# Nanobody variants against an archaeal TFIIB cyclin-like protein

The target is a transcription factor TFIIB cyclin-like domain-containing protein from Archaea.

Target sequence: MYRASDRVDNAEWIDHLEEACADLDLDDDACSTATDLFLSEIPDEERSKAATAAASLYAAALIRGQERPQSTVADAMGVSRLSVQQRWKPLLENAGFTPPTW

Starting nanobody, numbered sequentially: QVQLVETGGGLVQPGGSLRLSCTASGFTIINNFMHWVRQAPGKGLEWLSGIVGKKAYPFYADSVKGRFTISRDNAKNTLYLQMNSLQPDDTAVYFCAKQEFGTLYNSRYYWGQGTQVTVSS

Co-folded model of the target and the binder:
Amino acid sequence: MYRASDRVDNAEWIDHLEEACADLDLDDDACSTATDLFLSEIPDEERSKAATAAASLYAAALIRGQERPQSTVADAMGVSRLSVQQRWKPLLENAGFTPPTW
Amino acid sequence: QVQLVETGGGLVQPGGSLRLSCTASGFTIINNFMHWVRQAPGKGLEWLSGIVGKKAYPFYADSVKGRFTISRDNAKNTLYLQMNSLQPDDTAVYFCAKQEFGTLYNSRYYWGQGTQVTVSS
Repeated sequence: MYRASDRVDNAEWIDHLEEACADLDLDDDACSTATDLFLSEIPDEERSKAATAAASLYAAALIRGQERPQSTVADAMGVSRLSVQQRWKPLLENAGFTPPTW
Repeated sequence: QVQLVETGGGLVQPGGSLRLSCTASGFTIINNFMHWVRQAPGKGLEWLSGIVGKKAYPFYADSVKGRFTISRDNAKNTLYLQMNSLQPDDTAVYFCAKQEFGTLYNSRYYWGQGTQVTVSS
């Protein structure tokens, strides 16, 4: 969960995510999921946001059935593939991915 | 229409092993986040394991790590759960589930009928 102020404070990063979604040919649902993941797990440091955004894109595409290679997602956000690999699974888990409530 | 059919349950002795299968129709399992969940008598649902992505990335609850292995056969559209070192506390109805995301925070789940696993002397 994240606050409305988080969207305002990170509007430029949301724009970056949306541009990357277009470049990766991700649909609106996958892109919305990536934005939600990013805003739920915003790091304290600005320089960590690119890697978090890339991991968010990768994880969102993956769970929405629109998987792209990690290197392709990393390139779209200007980070290393290792940055994506190291972050995407913990990011999903920390966002409350499991256990699901039902 | 989405359908999931679990098979392979049964009676097994403590320390034994069992492999569950879940055959899916109406969708392809490779494009979906798939899960195994169980319900012990008188208890709520317990998430056990999940699998997602072309590389079949697995996820496990701490309670089953090292004993259970999730896998799938995409050609047969079938999900598997290999269960080893079974104990009486593993007695439950086991379900496979397809996760359909709404938002990140809201998902709908499609369930099979479940298969009974009983671990008893």

Every gain, loss and tie below, like every structure, is computed rather than measured.

## Phe59 to Asp

Mutating Phe59 to Asp in the binder's CDR2 scores far below the starting design. The phenylalanine ring lies against Trp88 and Lys89 on a target helix, and a short, charged side chain probably cannot replace that nonpolar surface. The variant cannot be placed reliably on the target, so its contacts are unknown. The start remains the working design.

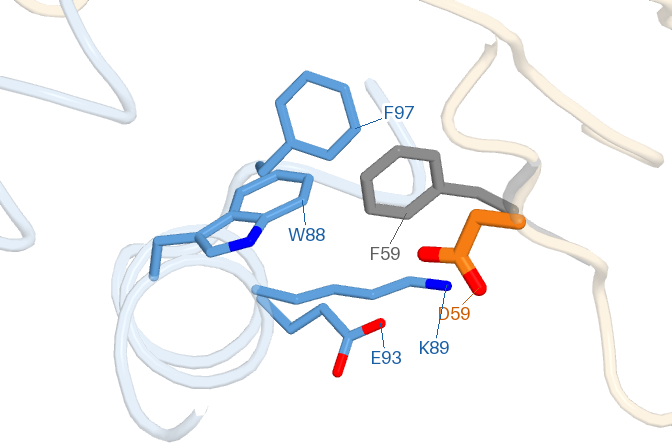
Phe59 to Asp, overlaid on the earlier pose, with the old side chain gray, the new one orange, and target Trp88, Lys89, Glu93 and Phe97 blue. Only one of the repeated predictions is pictured each time, with dashes for its possible hydrogen bonds; the text goes by what most predictions agree on, which may be fewer bonds.

## Gly53 to Asn

Gly53 to Asn, also in CDR2, is predicted to diminish binding sharply. Glycine only grazes target Leu62 and Glu67. Asparagine meets Leu62 more fully, but neighboring binder Lys54 stops resting against Glu67. The loop may need glycine's small size or backbone freedom, and Gly53 stays.

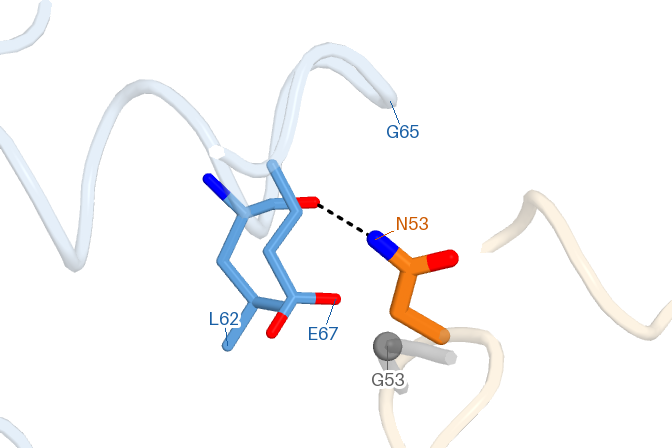
Gly53 to Asn beside target Leu62, Gly65 and Glu67.

## Leu104 to Asp

With Leu104 to Asp in CDR3, the nanobody is less likely to bind, by the model. Leucine sits against target Asp36 and Leu37, whereas aspartate just brushes Asp36. Binder Tyr105 also loses its hydrogen bonds to target Ser40 and the Met1 backbone. This helix face seems to prefer a hydrophobic partner, and the mutation is dropped.

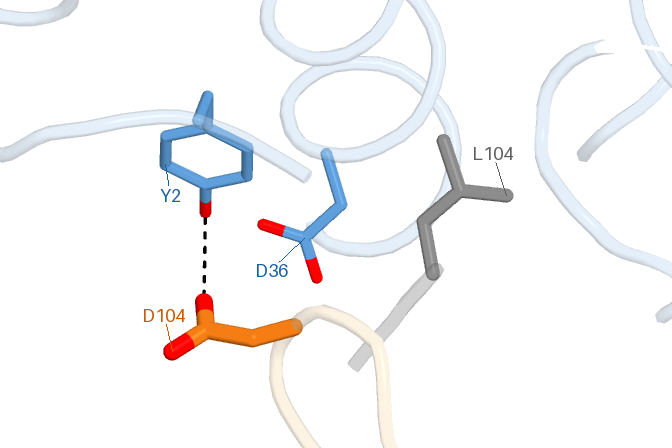
Leu104 to Asp near target Tyr2 and Asp36, with the old binder overlaid on the new pose.

## Tyr105 to Trp

Tyr105 to Trp in CDR3 scores above the working design. Tyrosine touches target Met1 and hydrogen-bonds to its backbone and to Ser40. Tryptophan gives up those bonds, spreads across Met1, Tyr2 and Asp36, and bonds to the backbone of target Ala95. The larger ring's broader coverage plausibly outweighs what is lost. Trp105 is carried forward.

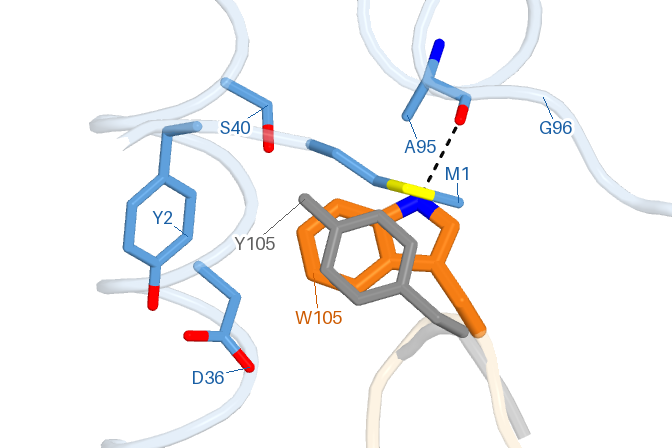
Tyr105 to Trp among target Met1, Tyr2, Asp36, Ser40 and Ala95.

## Thr103 to Ser

Predicted binding is about the same after Thr103 to Ser in CDR3. Threonine skims target Arg64, and serine skims both Arg64 and Asp36. Elsewhere, binder Phe59 gains contact with target Phe97. The methyl group of threonine appears to matter little at such a lightly engaged position. The working design keeps Thr103.

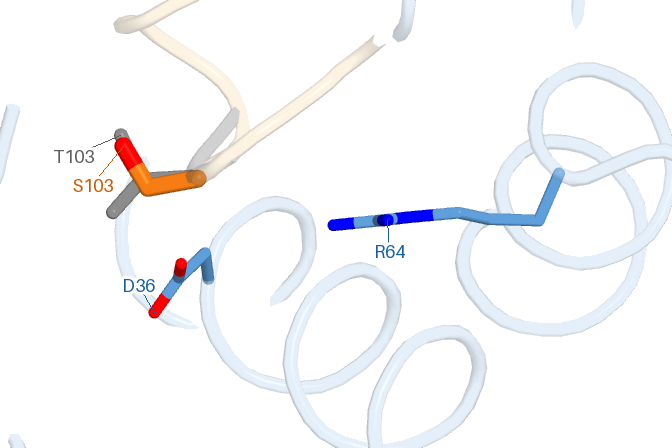
Thr103 to Ser next to target Asp36 and Arg64.

## Gly102 to Ile

Gly102 to Ile in CDR3 is predicted to boost binding. Either residue makes a backbone hydrogen bond to target Arg64, and the new side chain adds no clear contact. Binder Tyr109 gains contact with target Pro99, while binder Trp105 loses its bond to the Ala95 backbone. These contacts do not readily explain the gain, though isoleucine may restrict a flexible loop. Ile102 joins Trp105 in the working design.

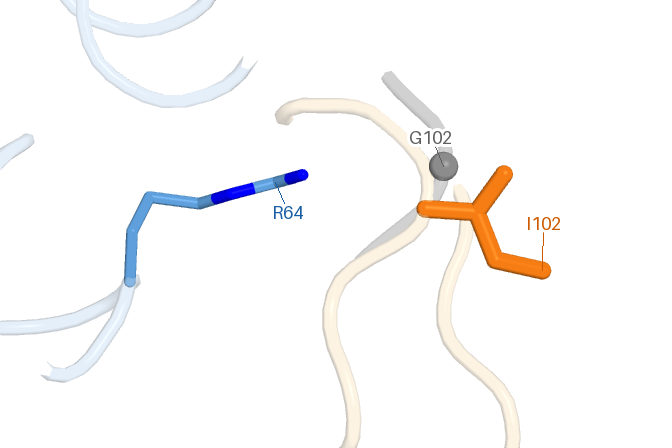
Gly102 to Ile alongside target Arg64.

## Phe59 to Pro

Phe59 to Pro leaves the nanobody far less likely to bind, by the model. In the working design, this CDR2 ring touches target Trp88, Lys89, Glu93 and Phe97. Proline holds no lasting contact, and the binder shifts on the target. Binder Lys54 lets go of Glu67, and binder Tyr57 loses its hydrogen bond to target Tyr58. Proline's backbone constraint may compound the loss of the ring. Phe59 is retained.

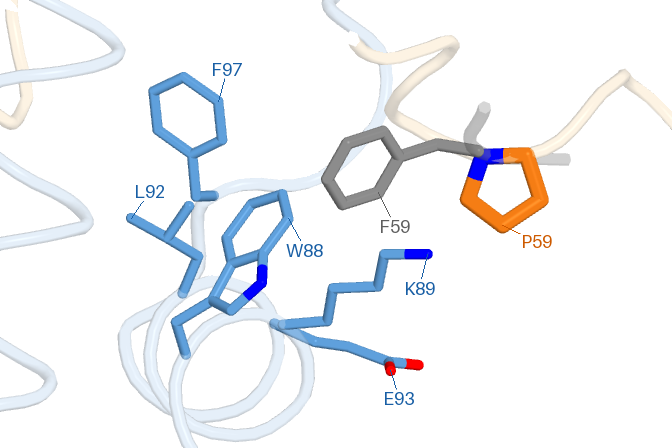
Phe59 to Pro facing target Trp88, Lys89, Leu92, Glu93 and Phe97.

## Phe59 to Gln

The Phe59 to Gln variant scores far below the working design and is set aside. Of the ring's target partners, glutamine keeps only Phe97. Binder Tyr57 parts from Leu62, binder Pro58 loses its backbone hydrogen bond to Lys89, and binder Phe101 no longer leans on Arg64. A flexible, polar side chain seems a poor substitute for the ring even without a charge.

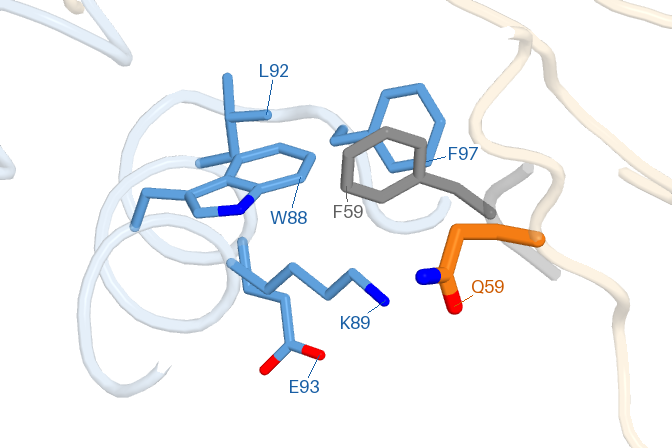
Phe59 to Gln with target Trp88, Lys89, Leu92, Glu93 and Phe97.

## Phe59 to Arg

Changing Phe59 to Arg is predicted to diminish binding. Arginine lies along target Glu93 and Phe97 and forms a salt bridge with Glu93, but leaves Trp88 and Lys89. Binder Phe33 and Tyr57 gain contact with target Leu92 and Lys89, respectively. However, Tyr57 loses its Leu62 contact and its bond to target Tyr58, and binder Pro58 loses its bond to Lys89. The salt bridge may compensate only partly for the ring, and phenylalanine stays.

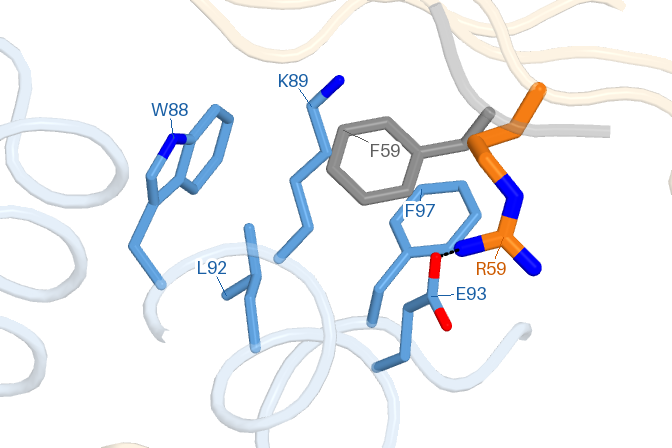
Phe59 to Arg near target Trp88, Lys89, Glu93 and Phe97.

## Gln99 to Tyr

Gln99 to Tyr in CDR3 scores below the working design. Glutamine is only just within reach of target Phe97, while tyrosine presses against it. Binder Trp47 trades target Trp102 for Thr98, binder Val52 gains Ile63, and binder Ile102 loses its backbone bond to Arg64. The added bulk may unsettle its neighbors, and the mutation is not kept.

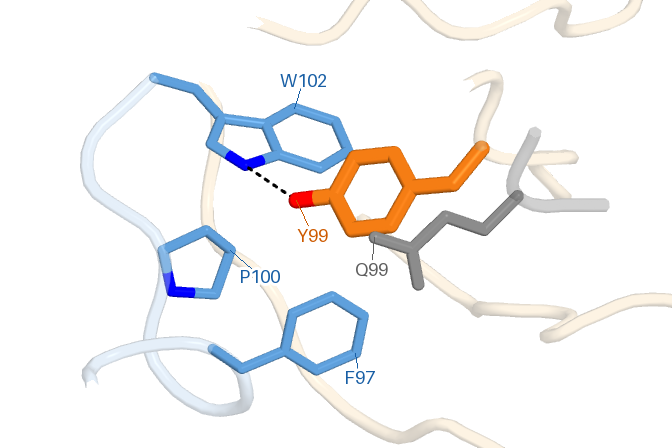
Gln99 to Tyr beside target Phe97, Pro100 and Trp102.

## Phe101 to Trp

Phe101 to Trp in CDR3 scores about level with the working design. Both rings rest on target Ile63 and Arg64, and the backbone hydrogen bond to Arg64 persists, although binder Tyr109 loses touch with target Pro99. The larger ring finds no additional partner, suggesting that phenylalanine already covers the useful surface. Phe101 remains.

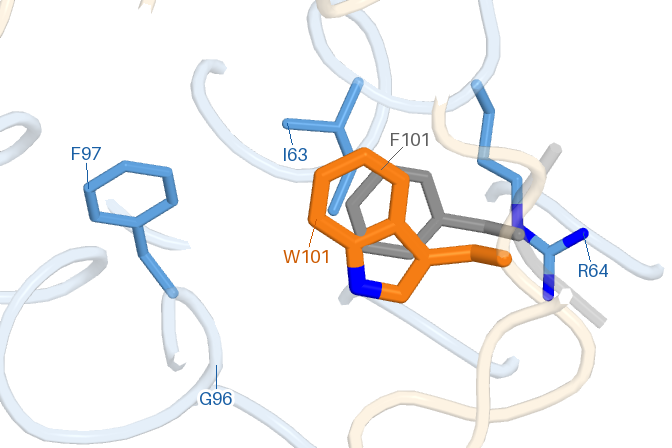
Phe101 to Trp with target Ile63, Arg64, Gly96 and Phe97.

## Leu104 to His

By the model, Leu104 to His makes binding much less likely. Histidine keeps this CDR3 position against target Asp36 but loses Leu37, while binder Trp105 gains contact with Ser40. A polar ring probably matches the target's leucine less well than an aliphatic side chain does. The working design is unchanged.

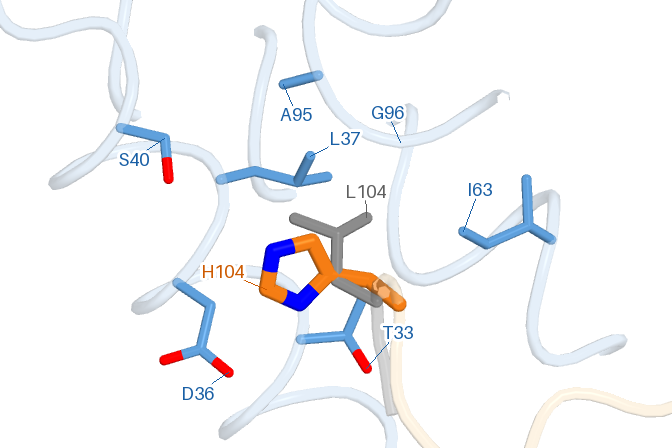
Leu104 to His among target Thr33, Asp36, Leu37, Ser40 and Ile63.

## Lys54 to Ser

Lys54 to Ser in CDR2 makes the nanobody more likely to bind, by the model. Lysine lies against target Glu67 and bonds to it through the backbone, but forms no salt bridge despite the opposite charges. Serine keeps the backbone bond and adds a side-chain hydrogen bond, so its short hydroxyl may be better placed. Binder Trp47 also gains contact with target Thr98, and binder Gln99 bonds to the Phe97 backbone. Ser54 enters the working design.

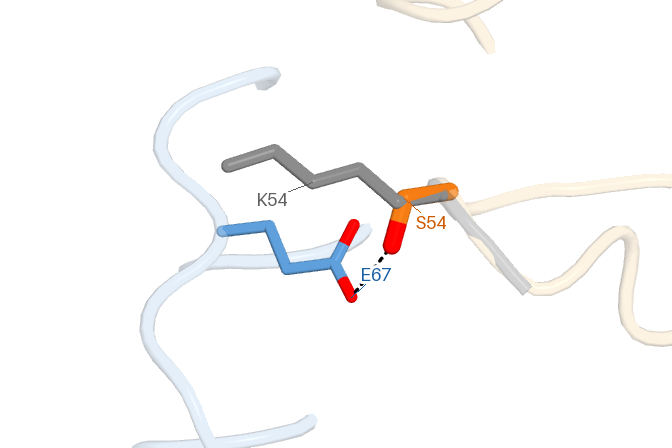
Lys54 to Ser next to target Glu67.

## Asn31 to Asp

Asn31 to Asp in CDR1 has essentially no effect on predicted binding. Both residues make only glancing contact with target Gly65, so the new charge probably sits too far toward the rim to matter. Asn31 is kept.

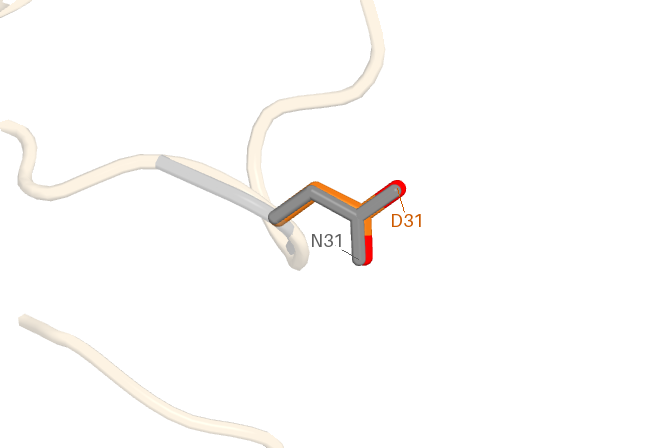
Asn31 to Asp, with no target residue close enough to be drawn.

## Leu104 to Glu

Leu104 to Glu in CDR3 is predicted to diminish binding greatly. Leucine now contacts target Thr33, Asp36 and Leu37. Glutamate leaves Thr33 and Leu37, hydrogen-bonds to target Ser32, and brings its negative charge close to that of Asp36. Binder Phe33, His35 and Trp47 all lose target Phe97, though Trp105 reaches it. Charge repulsion likely adds to the loss of hydrophobic contact, and Leu104 stays.

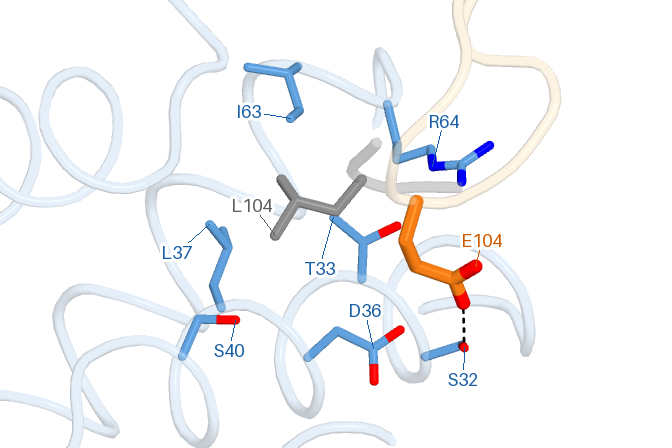
Leu104 to Glu facing target Ser32, Thr33, Asp36 and Leu37.

## Tyr109 to Ile

After Tyr109 to Ile in CDR3, the nanobody is about as likely to bind, by the model. Tyrosine touches target Pro99 and Trp102, and isoleucine keeps only Trp102. Binder His35 and Ala97 also come against that tryptophan, which may offset the loss. The working design retains Tyr109.

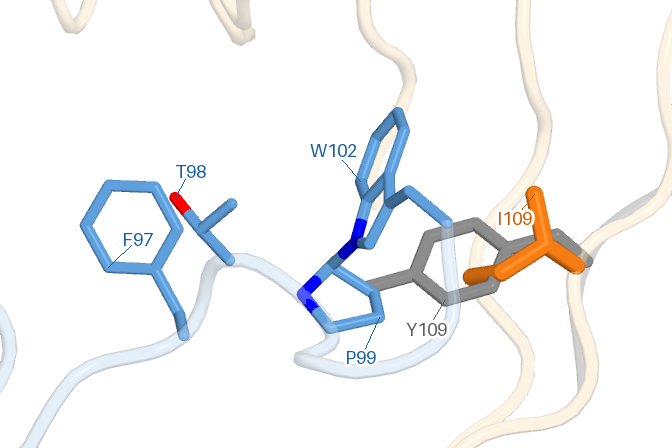
Tyr109 to Ile near target Phe97, Thr98, Pro99 and Trp102.

## Pro58 to Trp

Pro58 to Trp in CDR2 scores far below the working design and is discarded. The backbone hydrogen bond to target Lys89 survives, but the large ring gains no partner. Binder Tyr57 stops lying against target Tyr58, binder Phe59 loses Trp88, and binder Gln99 loses its bond to the Phe97 backbone. Proline may hold the aromatic residues on either side of it in position.

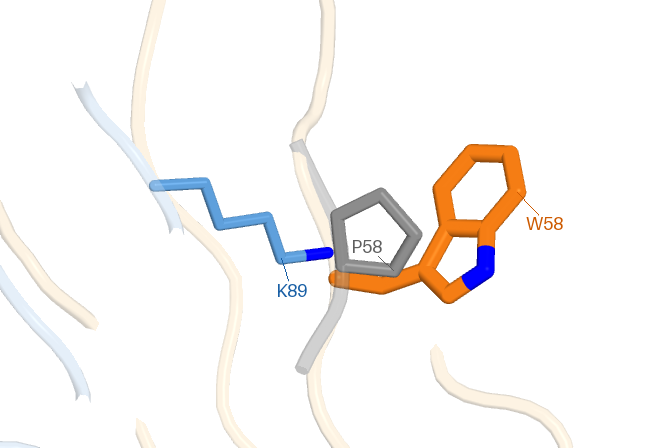
Pro58 to Trp beside target Lys89.

## The design with Lys54 to Ser, Gly102 to Ile and Tyr105 to Trp

The best design of the series carries these three mutations. It scores far above the start, and its interface is predicted with confidence.

Final sequence: QVQLVETGGGLVQPGGSLRLSCTASGFTIINNFMHWVRQAPGKGLEWLSGIVGSKAYPFYADSVKGRFTISRDNAKNTLYLQMNSLQPDDTAVYFCAKQEFITLWNSRYYWGQGTQVTVSS

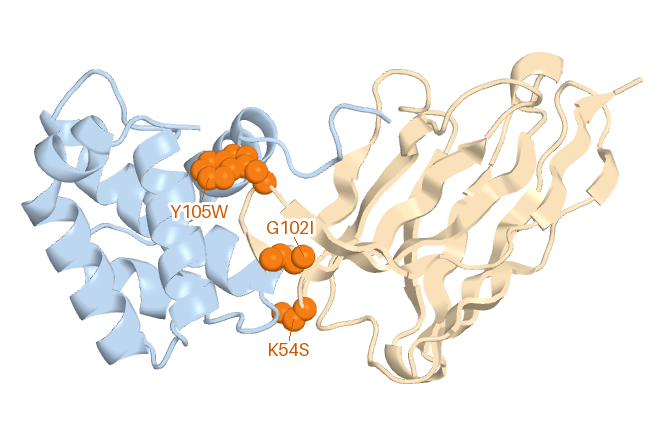
The final complex, with the target pale blue, the binder pale orange and the side chains that differ from the start as orange spheres.

## What this target wants from a binder

The predictions favor broad hydrophobic contact supported by hydrogen bonds, many involving the backbone. In CDR2, they favor the aromatic Phe59 against target Trp88, Lys89, Glu93 and Phe97, with Gly53 and Pro58 probably preserving the local shape. At binder position 54, a small hydroxyl side chain suits target Glu67 better than lysine does.

In CDR3, they favor the aliphatic Leu104 against target Thr33, Asp36 and Leu37, and the large ring of Trp105 across Met1, Tyr2 and Asp36. Binder position 101 accepts either phenylalanine or tryptophan against Ile63 and Arg64, and position 102 does better with isoleucine than with glycine.

Other modelled contacts come from positions left unmutated, so their preferences are untested. Binder Tyr57 meets target Tyr58, Leu62, Gln70 and Trp88. Binder Phe33, His35 and Trp47 gather around target Phe97, and framework residues Val37, Trp47 and Trp111 around target Trp102.

The predictions tolerate the mutations tried at binder positions 31, 103 and 109. They argue against polar or charged residues at 59 and 104, proline at 59, and added bulk at 53, 58 and 99. A new salt bridge or closer local contact can still accompany weaker predicted binding when neighboring contacts are lost.